Biochemist: The target is the lactam utilization protein LamB from a Flavobacteriaceae bacterium.

Target sequence: MKIDINADIGEGCVNDKNLFPLISSCNIACGGHIGDNESINNSIKLAINHGVKIGAHPSFPDKLNFGRKLIKISSSDLQKSLTYQINMVIKIAKNYNKRIHHIKLHGALYNSAFTDFKTCEIIINCIKKLPYKVSLFSQYKSLLSSLAKENGIKIYNEVFIDREYNDDLSLVSRKNKNAINNDLNKINRKVLNVFRKKKITSINKVILNVKADTYCIHGDNPMALIIMKSLISYLNSYQIFLK

Starting minibinder: MSLEEMIEEDKEIYNGLTVLIQRAREKLRNAENSGASPEEIEFLRERLANLQKYRKGVMILITRLMKKQ

This is the structural model for those sequences.
């Protein structure tokens, strides 16, 4: 059995290089919250060398808050920013004769796309104008997933291995001290339960049905490498291997 | 996925959100009545507002899909 694991890359984390052997795909920061031509180029080279699928990781254009806060921005300006960010990754990947595989939003934009229809429309319009078909990593049952399906965009349902969930399958706000889970045993059992049983337990202890095509670790989690090594060893004992 | 299947999936999401909204309203009401901290009340209000926004967005999608039938 095979598991798809993704990580955010190019976010200024010292562990990027060490994560590549442990992941199936990467989400490359592309100038919204961090990242520039040099960091994107370096991330793409690492992805190619490890056979890792290349994704763009665009955000609200807000480096000061690392894309984690909602900002006042017109629909037109947001669409121009997202288009620019995604196309930076496309252009650099083209220099290596590679296409990007997917898009995964970052921070406040990712969370806004769970509930906000106008945000989802802007994102879908950006994807539809790209030079080729690109998949979208999105939360199961999010508004973005529903709108993407309506528009014929391929969705990979995403589960976060280091985050807690609300009863509607949205992520618990990072403002809550219990939003992030770094307990290795709890993480391992959670991932196995989602992979084999398609069940996840919310912060309120409600057992929910979930679909997961890819599993995310946040690259800025200082325990990311420890978590990933523990998880892969645990899954291997169940004959579940990295794609 | 067929148009009908997409509509049914979205209706299920809508109905689940209706239940969660009612629970979130009740939790906020109880917190206000018990004199919970301003920070807790603000958190509960934000949670309720996000659920309401989500359900509104789902209804927009259902309406658009039904017009395609």
């Amino acid at each position: 059995m095979k598991i798809d694991i993704n990580a955010d890359i190019g976010e200024g984390c010292v562990n990027d290089k060490n994560l590549f052997p442990l992941i199936s795909s990467c989400n490359i920061a592309c100038g919204g919250h961090i990242g520039d031509n040099e960091s994107i180029n370096n991330s793409i080279k690492l992805a190619i060398n490890h056979g890792v699928k290349i994704g763009a990781h665009p955000s609200f254009p807000d480096k000061l808050n690392f894309g984690r806060k909602l900002i006042k921005i017109s629909s037109s300006d947001l669409q121009k920013s997202l288009t620019y960010q995604i196309n930076m990754v496309i252009k650099i990947a083209k220099n290596y004769n590679k296409r990007i595989h997917h898009i995964k939003l970052h921070g406040a934009l990712y969370n806004s796309a769970f509930t906000d229809f106008k945000t989802c429309e802007i994102i879908i319009n950006c994807i539809k104008k790209l030079p080729y078909k690109v998949s979208l990593f999105s939360q199961y049952k999010s508004l973005l997933s529903s709108l993407a399906k309506e528009n014929g965009i391929k969705i990979y349902n995403e589960v976060f291995i280091d985050r807690e969930y609300n009863d509607d399958l949205s992520l618990v706000s990072r403002k809550n001290k219990n939003a992030i889970n770094n307990d290795l045993n709890k993480i391992n059992r959670k991932v196995l339960n989602v992979f084999r049983k398609k069940k996840i337990t919310s912060i309120n202890k409600v057992i929910l049905n979930v679909k997961a095509d890819t599993y995310c670790i946040h690259g800025d989690n200082p325990m990311a490498l420890i978590i990933m090594k523990s998880l892969i060893s645990y899954l291997n004992s169940y004959q579940i291997f990295l794609k | 996925m067929s148009l009908e299947e997409m509509i049914e999936e979205d209706k299920e999401i809508y109905n689940g959100l209706t239940v969660l909204i009612q629970r979130a309203r009740e939790k906020l009401r109880n917190a206000e009545n018990s004199g919970a901290s301003p920070e807790e009340i603000e958190f509960l209000r934000e949670r309720l507002a996000n659920l309401q926004k989500y359900r509104k967005g789902v209804m927009i999608l259902i309406t658009r899909l039904m017009k395609k039938q």

Structural biologist: All the structures and binding outcomes we discuss come from computational prediction, not from measurement.

Biochemist: The first round is R47Q, in the binder's second helix. The arginine lies against the target's N166, forms a salt bridge with D168 and hydrogen bonds to S170. What happens?

Structural biologist: It ranks worse, so we keep the starting design. The variant cannot be placed reliably on the target, leaving no new contacts to interpret. Glutamine may be too small to cover this target loop as arginine does.

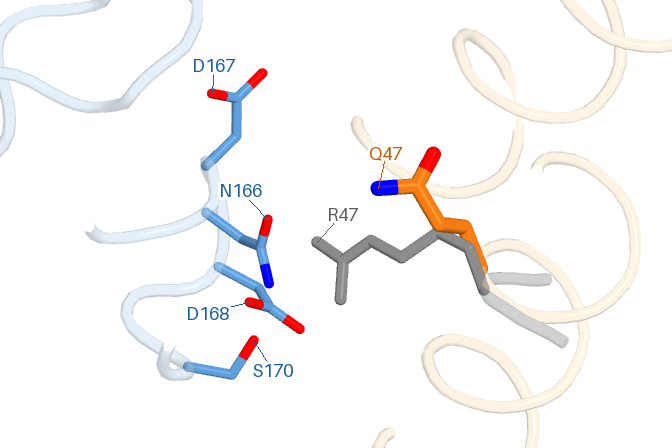
R47Q beside target N166, D167, D168 and S170, with the old side chain gray, the new one orange and target residues blue. Only one of the repeated predictions is pictured each time, with dashes for its possible hydrogen bonds; the discussion ignores those that don't recur across predictions.

Biochemist: What about K53H, further along that helix? The lysine rests against the target's T115 and D116.

Structural biologist: That is a predicted gain, and it becomes the best design so far. Histidine keeps both neighbors and adds a hydrogen bond to D116, although binder R47 loses its bond to target S170. A shorter, less flexible hydrogen bond donor may suit this spot.

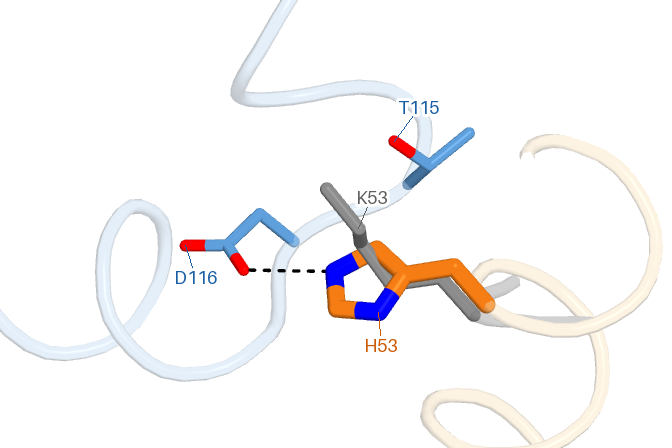
K53H with target T115 and D116.

Biochemist: Next come R47Y and Y54H together. R47 still meets the target's N166 and D168. Y54 touches target F114, T115 and D168 and hydrogen bonds to the backbone of K141.

Structural biologist: The pair ranks better, and both carry forward. Y47 lies against N166 without the salt bridge, and H54 keeps only F114 and T115. Binder I13 also leaves target K141. These thinner contacts don't explain the gain, and neither mutation can take sole credit.

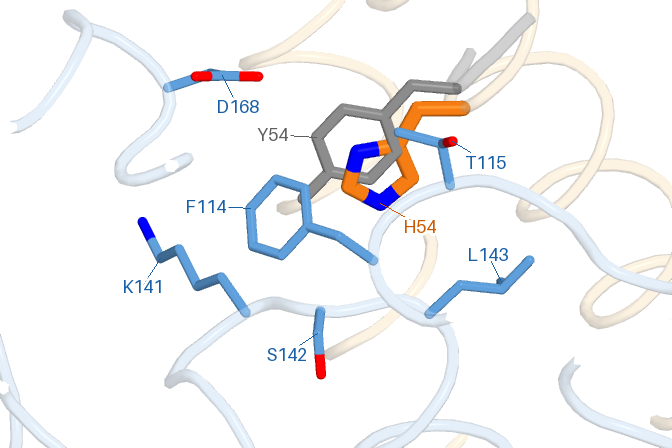
Y54H among target F114, T115, K141, S142, L143 and D168.

Biochemist: Now D10W, N50S and R64I. D10, in the first helix, hydrogen bonds to the target's S146. N50 grazes target T115, while R64 leans on F117 and pairs with E121.

Structural biologist: The predicted loss is large, so all are discarded. W10 lies against K141 and S146, S50 loses touch, and I64 retains only F117. Binder E9 switches from target K149 to K141. Trading polar bonds for hydrophobic bulk may be costly, despite a new hydrogen bond from binder H54 to target D168.

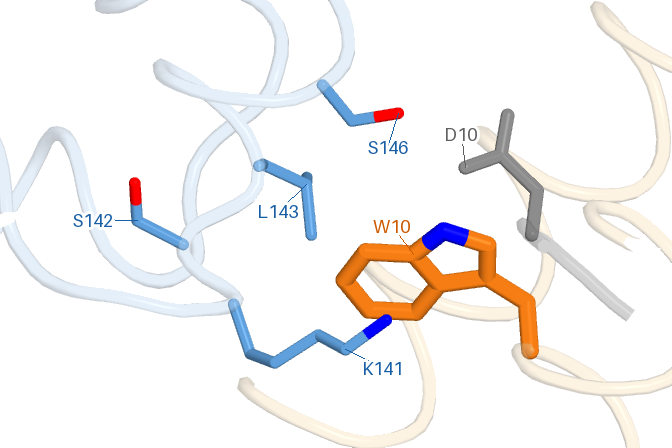
D10W near target K141, S142, L143 and S146.

Biochemist: And E9V alone? That first-helix glutamate forms a salt bridge with the target's K149.

Structural biologist: The predicted effect is negative, and E9 stays. Valine makes no lasting contact with the target, and a new contact between binder L61 and target F117 doesn't compensate. Reaching the lysine with an opposite charge probably matters here.

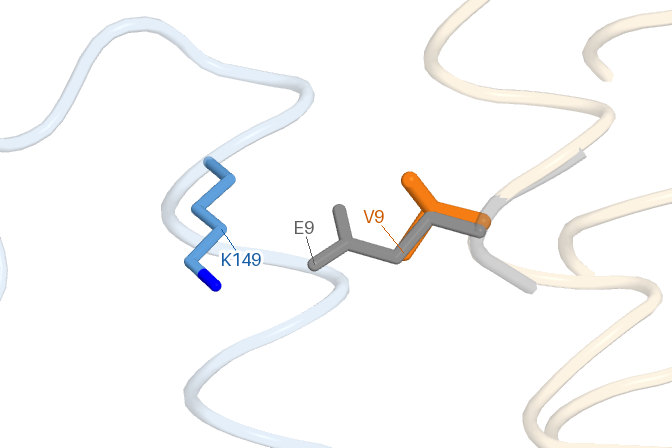
E9V with target K149.

Biochemist: The next round combines E9K, L20Y and Y47R. E9 has its bridge to the target's K149, L20 in the first helix covers D167 and D168, and Y47 touches N166.

Structural biologist: It ranks far worse and is dropped. Y20 keeps leucine's neighbors and hydrogen bonds to the D167 backbone, while R47 regains its bonds to D168 and S170. K9, however, loses the bridge and puts a positive charge in its place. That fits the valine result, though the other mutations may share the blame.

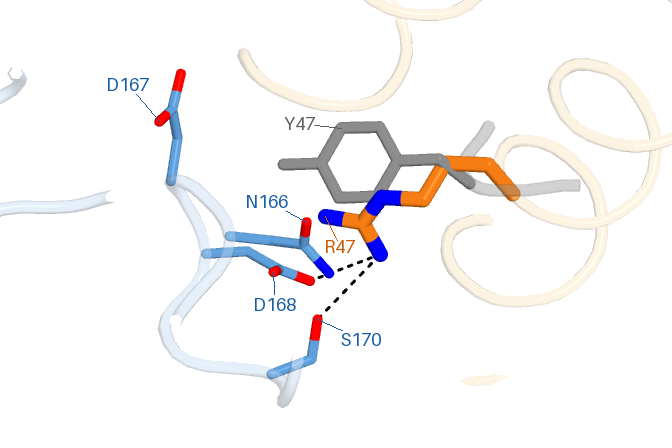
Y47R beside target N166, D167, D168 and S170.

Biochemist: How do L20K and L61G fare? L20 covers the target's D167 and D168, and L61, in the second helix, sits against S146 and L147.

Structural biologist: They are predicted to destabilize the complex severely, so both leucines remain. No trustworthy binding arrangement emerges. Glycine removes a hydrophobic side chain and tends to weaken helices, which could explain this, but I can't separate its effect from the lysine's.

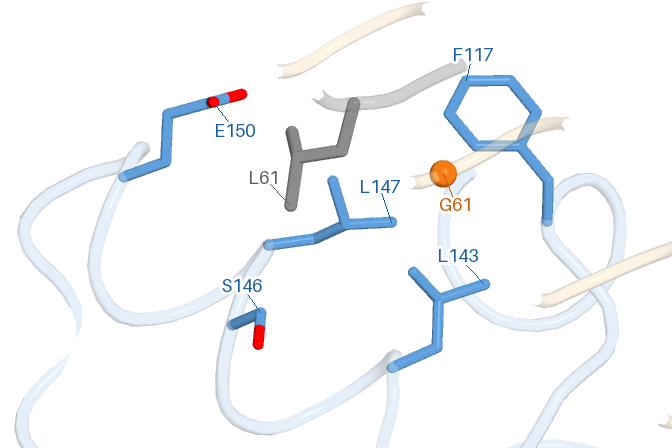
L61G facing target F117, L143, S146, L147 and E150.

Biochemist: Then we have H53Q with I60R. H53 touches the target's T115 and hydrogen bonds to D116, while I60 rests against F117.

Structural biologist: This is predicted to be advantageous, giving a new best design so far. Q53 hydrogen bonds to both T115 and D116, and R60 keeps the F117 contact. Binder I13 and H54 also regain their contacts with target K141. Glutamine's amide can both donate and accept hydrogen bonds, and arginine can lie along an aromatic ring, so either mutation could contribute.

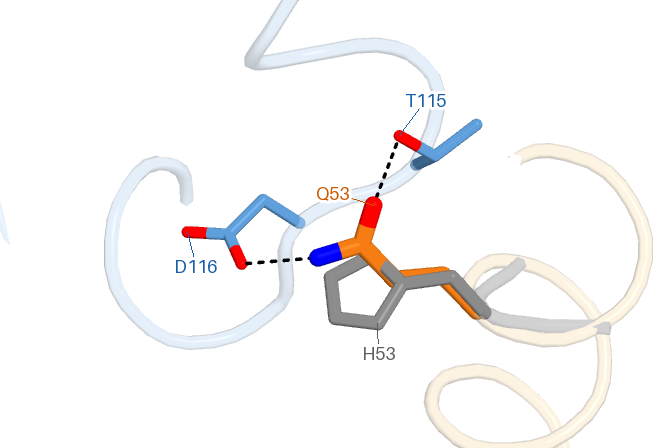
H53Q with target T115 and D116.

Biochemist: What does E46S do? This second-helix glutamate only brushes the target's K175.

Structural biologist: The ranking is essentially unchanged, and we keep E46. Serine loses that faint contact, while binder Q53 adds a hydrogen bond to the backbone of target T115. Position 46 seems peripheral.

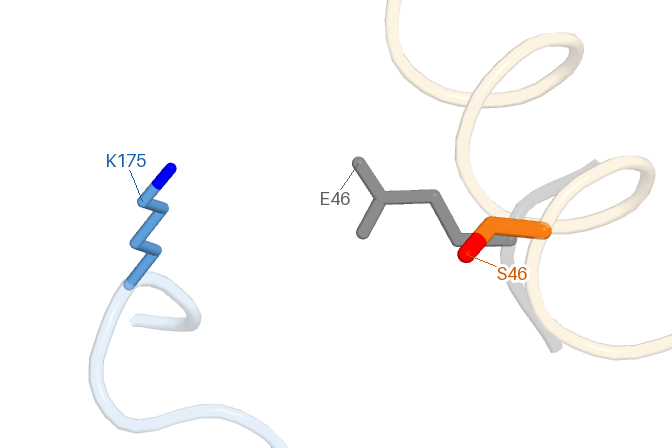
E46S with target K175.

Biochemist: Consider M1G, Y47L and R64S. M1, at the binder's tip, grazes the target's K149. Y47 touches N166, and R64 now bridges to E121 and E150.

Structural biologist: Together they are predicted to be very damaging, and none is kept. G1 and L47 have no stable target contact, and S64 offers only a hydrogen bond to E150. Binder Q53 also loses its bond to target D116. Both rounds that remove R64 go badly, suggesting its charge matters, although neither isolates it.

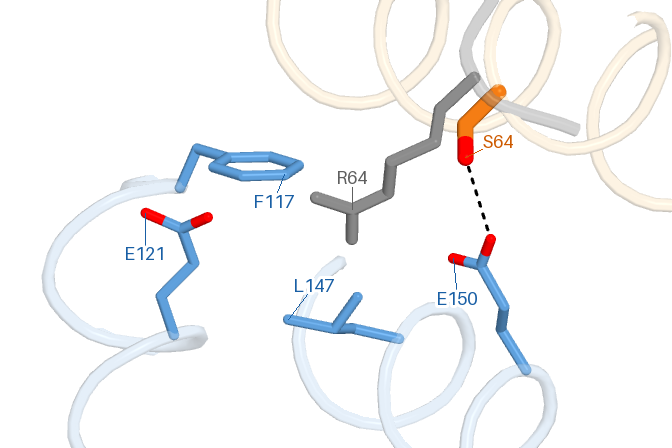
R64S near target F117, E121, L147 and E150.

Biochemist: What about L20A, L51F and G57A? L20 covers the target's D167 and D168. In the second helix, L51 touches D168, and G57 lies just within reach of F117 and L143.

Structural biologist: That brings a large predicted loss, so the best design so far stands. A20 hardly reaches D167, F51 spreads across N166, D167 and D168, and A57 makes only faint contacts. Binder Y47 gains a bond to target N204, but Q53 loses its hold on D116. Redistributing bulk may shift the binder and disturb that polar contact.

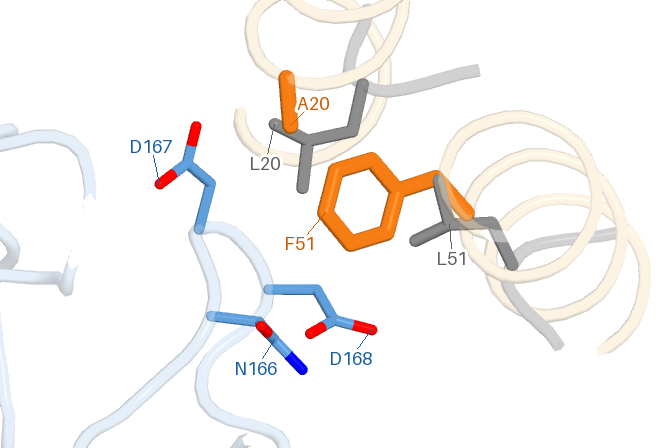
L51F and L20A beside target N166, D167 and D168.

Biochemist: Next are G16E and N50A. G16, in the first helix, makes no regular contact, and N50 skims the target's T115.

Structural biologist: They are predicted to be tolerated, with no clear gain, and aren't adopted. E16 forms a salt bridge with target K141, and A50 still skims T115. An exposed salt bridge may add little when water already solvates both charges well.

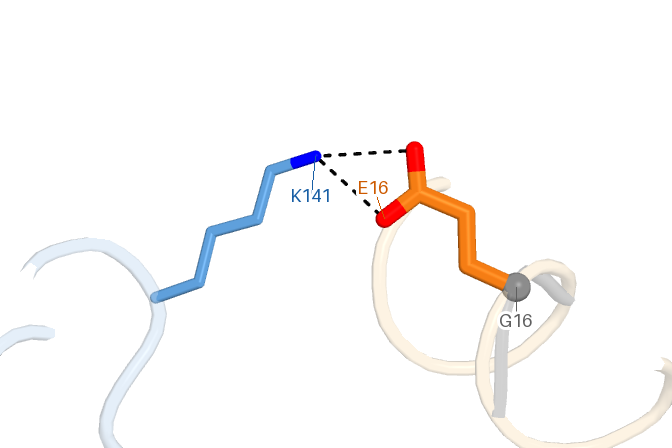
G16E with target K141.

Biochemist: And H54Y by itself? The histidine now touches the target's F114, T115 and S142 and hydrogen bonds to the K141 backbone.

Structural biologist: The predicted effect is strongly negative, so H54 stays. Tyrosine keeps F114, T115 and the backbone bond but loses S142. That modest difference hardly explains so large a loss, though the smaller ring may simply fit better. Because this mutation stands alone, it gives direct support for histidine in the current design.

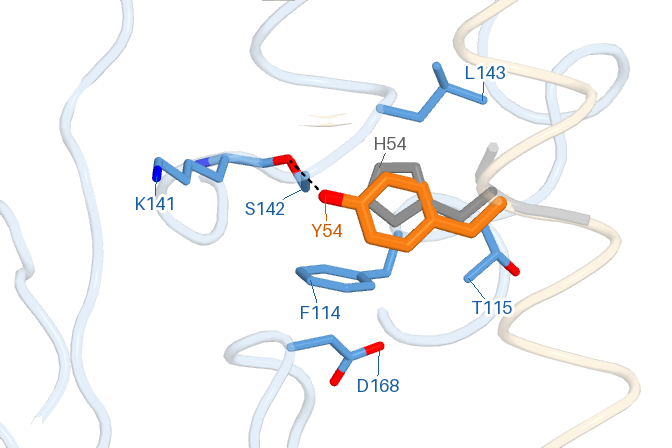
H54Y among target F114, T115, K141, S142, L143 and D168.

Biochemist: Now V58F and L61E, both in the second helix. V58 grazes the target's L143, and L61 lies against S146, L147 and E150.

Structural biologist: The variant ranks far worse and is set aside. Its position on the target is too uncertain to read contacts from. Glutamate would put a negative charge beside hydrophobic L147 and acidic E150, and phenylalanine might crowd L143. As with glycine at 61, the leucine may be missed, but another mutation again clouds the result.

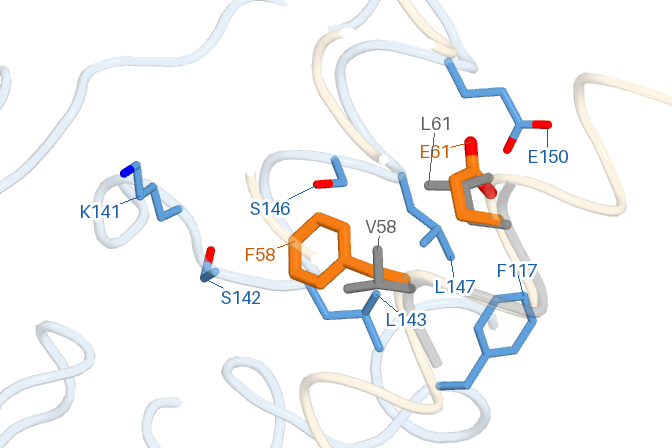
L61E and V58F laid onto the earlier design's pose, near target F117, K141, S142, L143, S146, L147 and E150.

Biochemist: What of R23Q in the first helix, with L44N and K56R in the second? None of the old residues consistently touches the target.

Structural biologist: The combination is predicted to stabilize the complex and becomes the best design so far. The new side chains don't engage the target either, so contacts offer no explanation. An effect on the binder's own helices is possible.

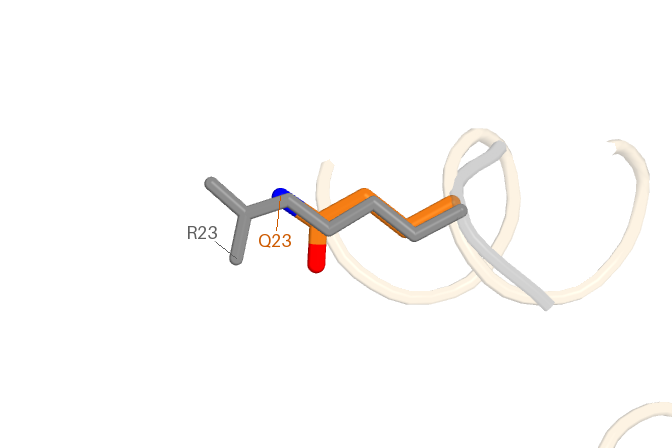
R23Q, with no target residue close enough to be drawn.

Biochemist: Then N15A and F43L. N15, in the first helix, is clear of the target, and F43, in the second, just reaches the target's N166.

Structural biologist: The predicted effect is neutral, and neither carries forward. A15 remains out of contact. L43 settles against target K175 and N176, and binder E46 bridges to K175, but Y47 loses a contact with target D168. These changes may cancel out.

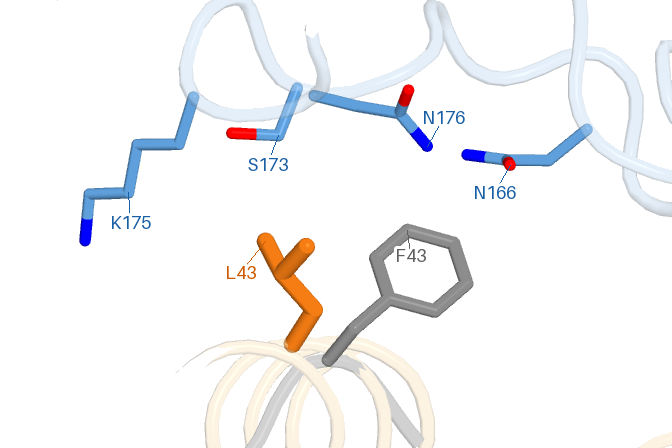
F43L near target N166, S173, K175 and N176.

Biochemist: How about L20H and Q53E? L20 covers the target's D167 and D168, and Q53 hydrogen bonds to T115 and D116.

Structural biologist: The pair gives a steep predicted loss and is rejected. H20 keeps the same neighbors, and binder Y47 gains a hydrogen bond to D168. E53 loses glutamine's hydrogen bonds and brings a negative charge close to D116. Repulsion is a plausible cause, although H20 may contribute.

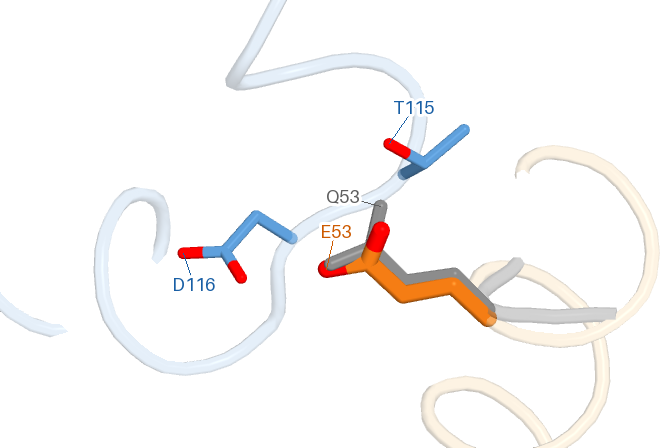
Q53E with target T115 and D116.

Biochemist: Which design is best overall?

Structural biologist: The one carrying R23Q, L44N, R47Y, K53Q, Y54H, K56R and I60R. It ranks far better than the start, and its interface is predicted with confidence.

Final sequence: MSLEEMIEEDKEIYNGLTVLIQQAREKLRNAENSGASPEEIEFNREYLANLQQHRRGVMRLITRLMKKQ

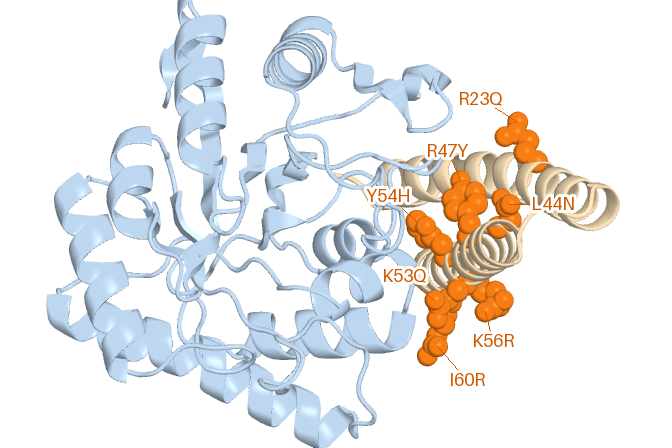
The whole final complex, with the target pale blue, the binder pale orange and side chains that differ from the start as orange spheres.

Biochemist: So what does this target want from a binder?

Structural biologist: The predictions favor a second helix with a neutral hydrogen bonding side chain at 53, facing the target's T115 and D116, and histidine at 54, beside F114, S142 and the K141 backbone. Further along, they favor leucine at 61 against target S146 and L147, with positive charge nearby. Binder R60 lies against target F117, R64 pairs with E121 and E150, and K68 also pairs with E150.

On the first helix, they favor an acidic residue at 9 for the target's K149, alongside binder D10 bonding to S146 and I13 touching K141. The target's loop from N166 to D168 is covered by binder L20, Y47 and L51, so its aspartates don't appear to require positive partners.

Single mutations argue against valine at 9, tyrosine at 54 and glutamine in place of arginine at 47. Combined ones suggest, less firmly, avoiding acids at 53 or 61 and leaving L20, L61 and R64 in place. Extra contacts at the edges, such as salt bridges to target K141 or K175, bring no predicted gain in the combinations tried.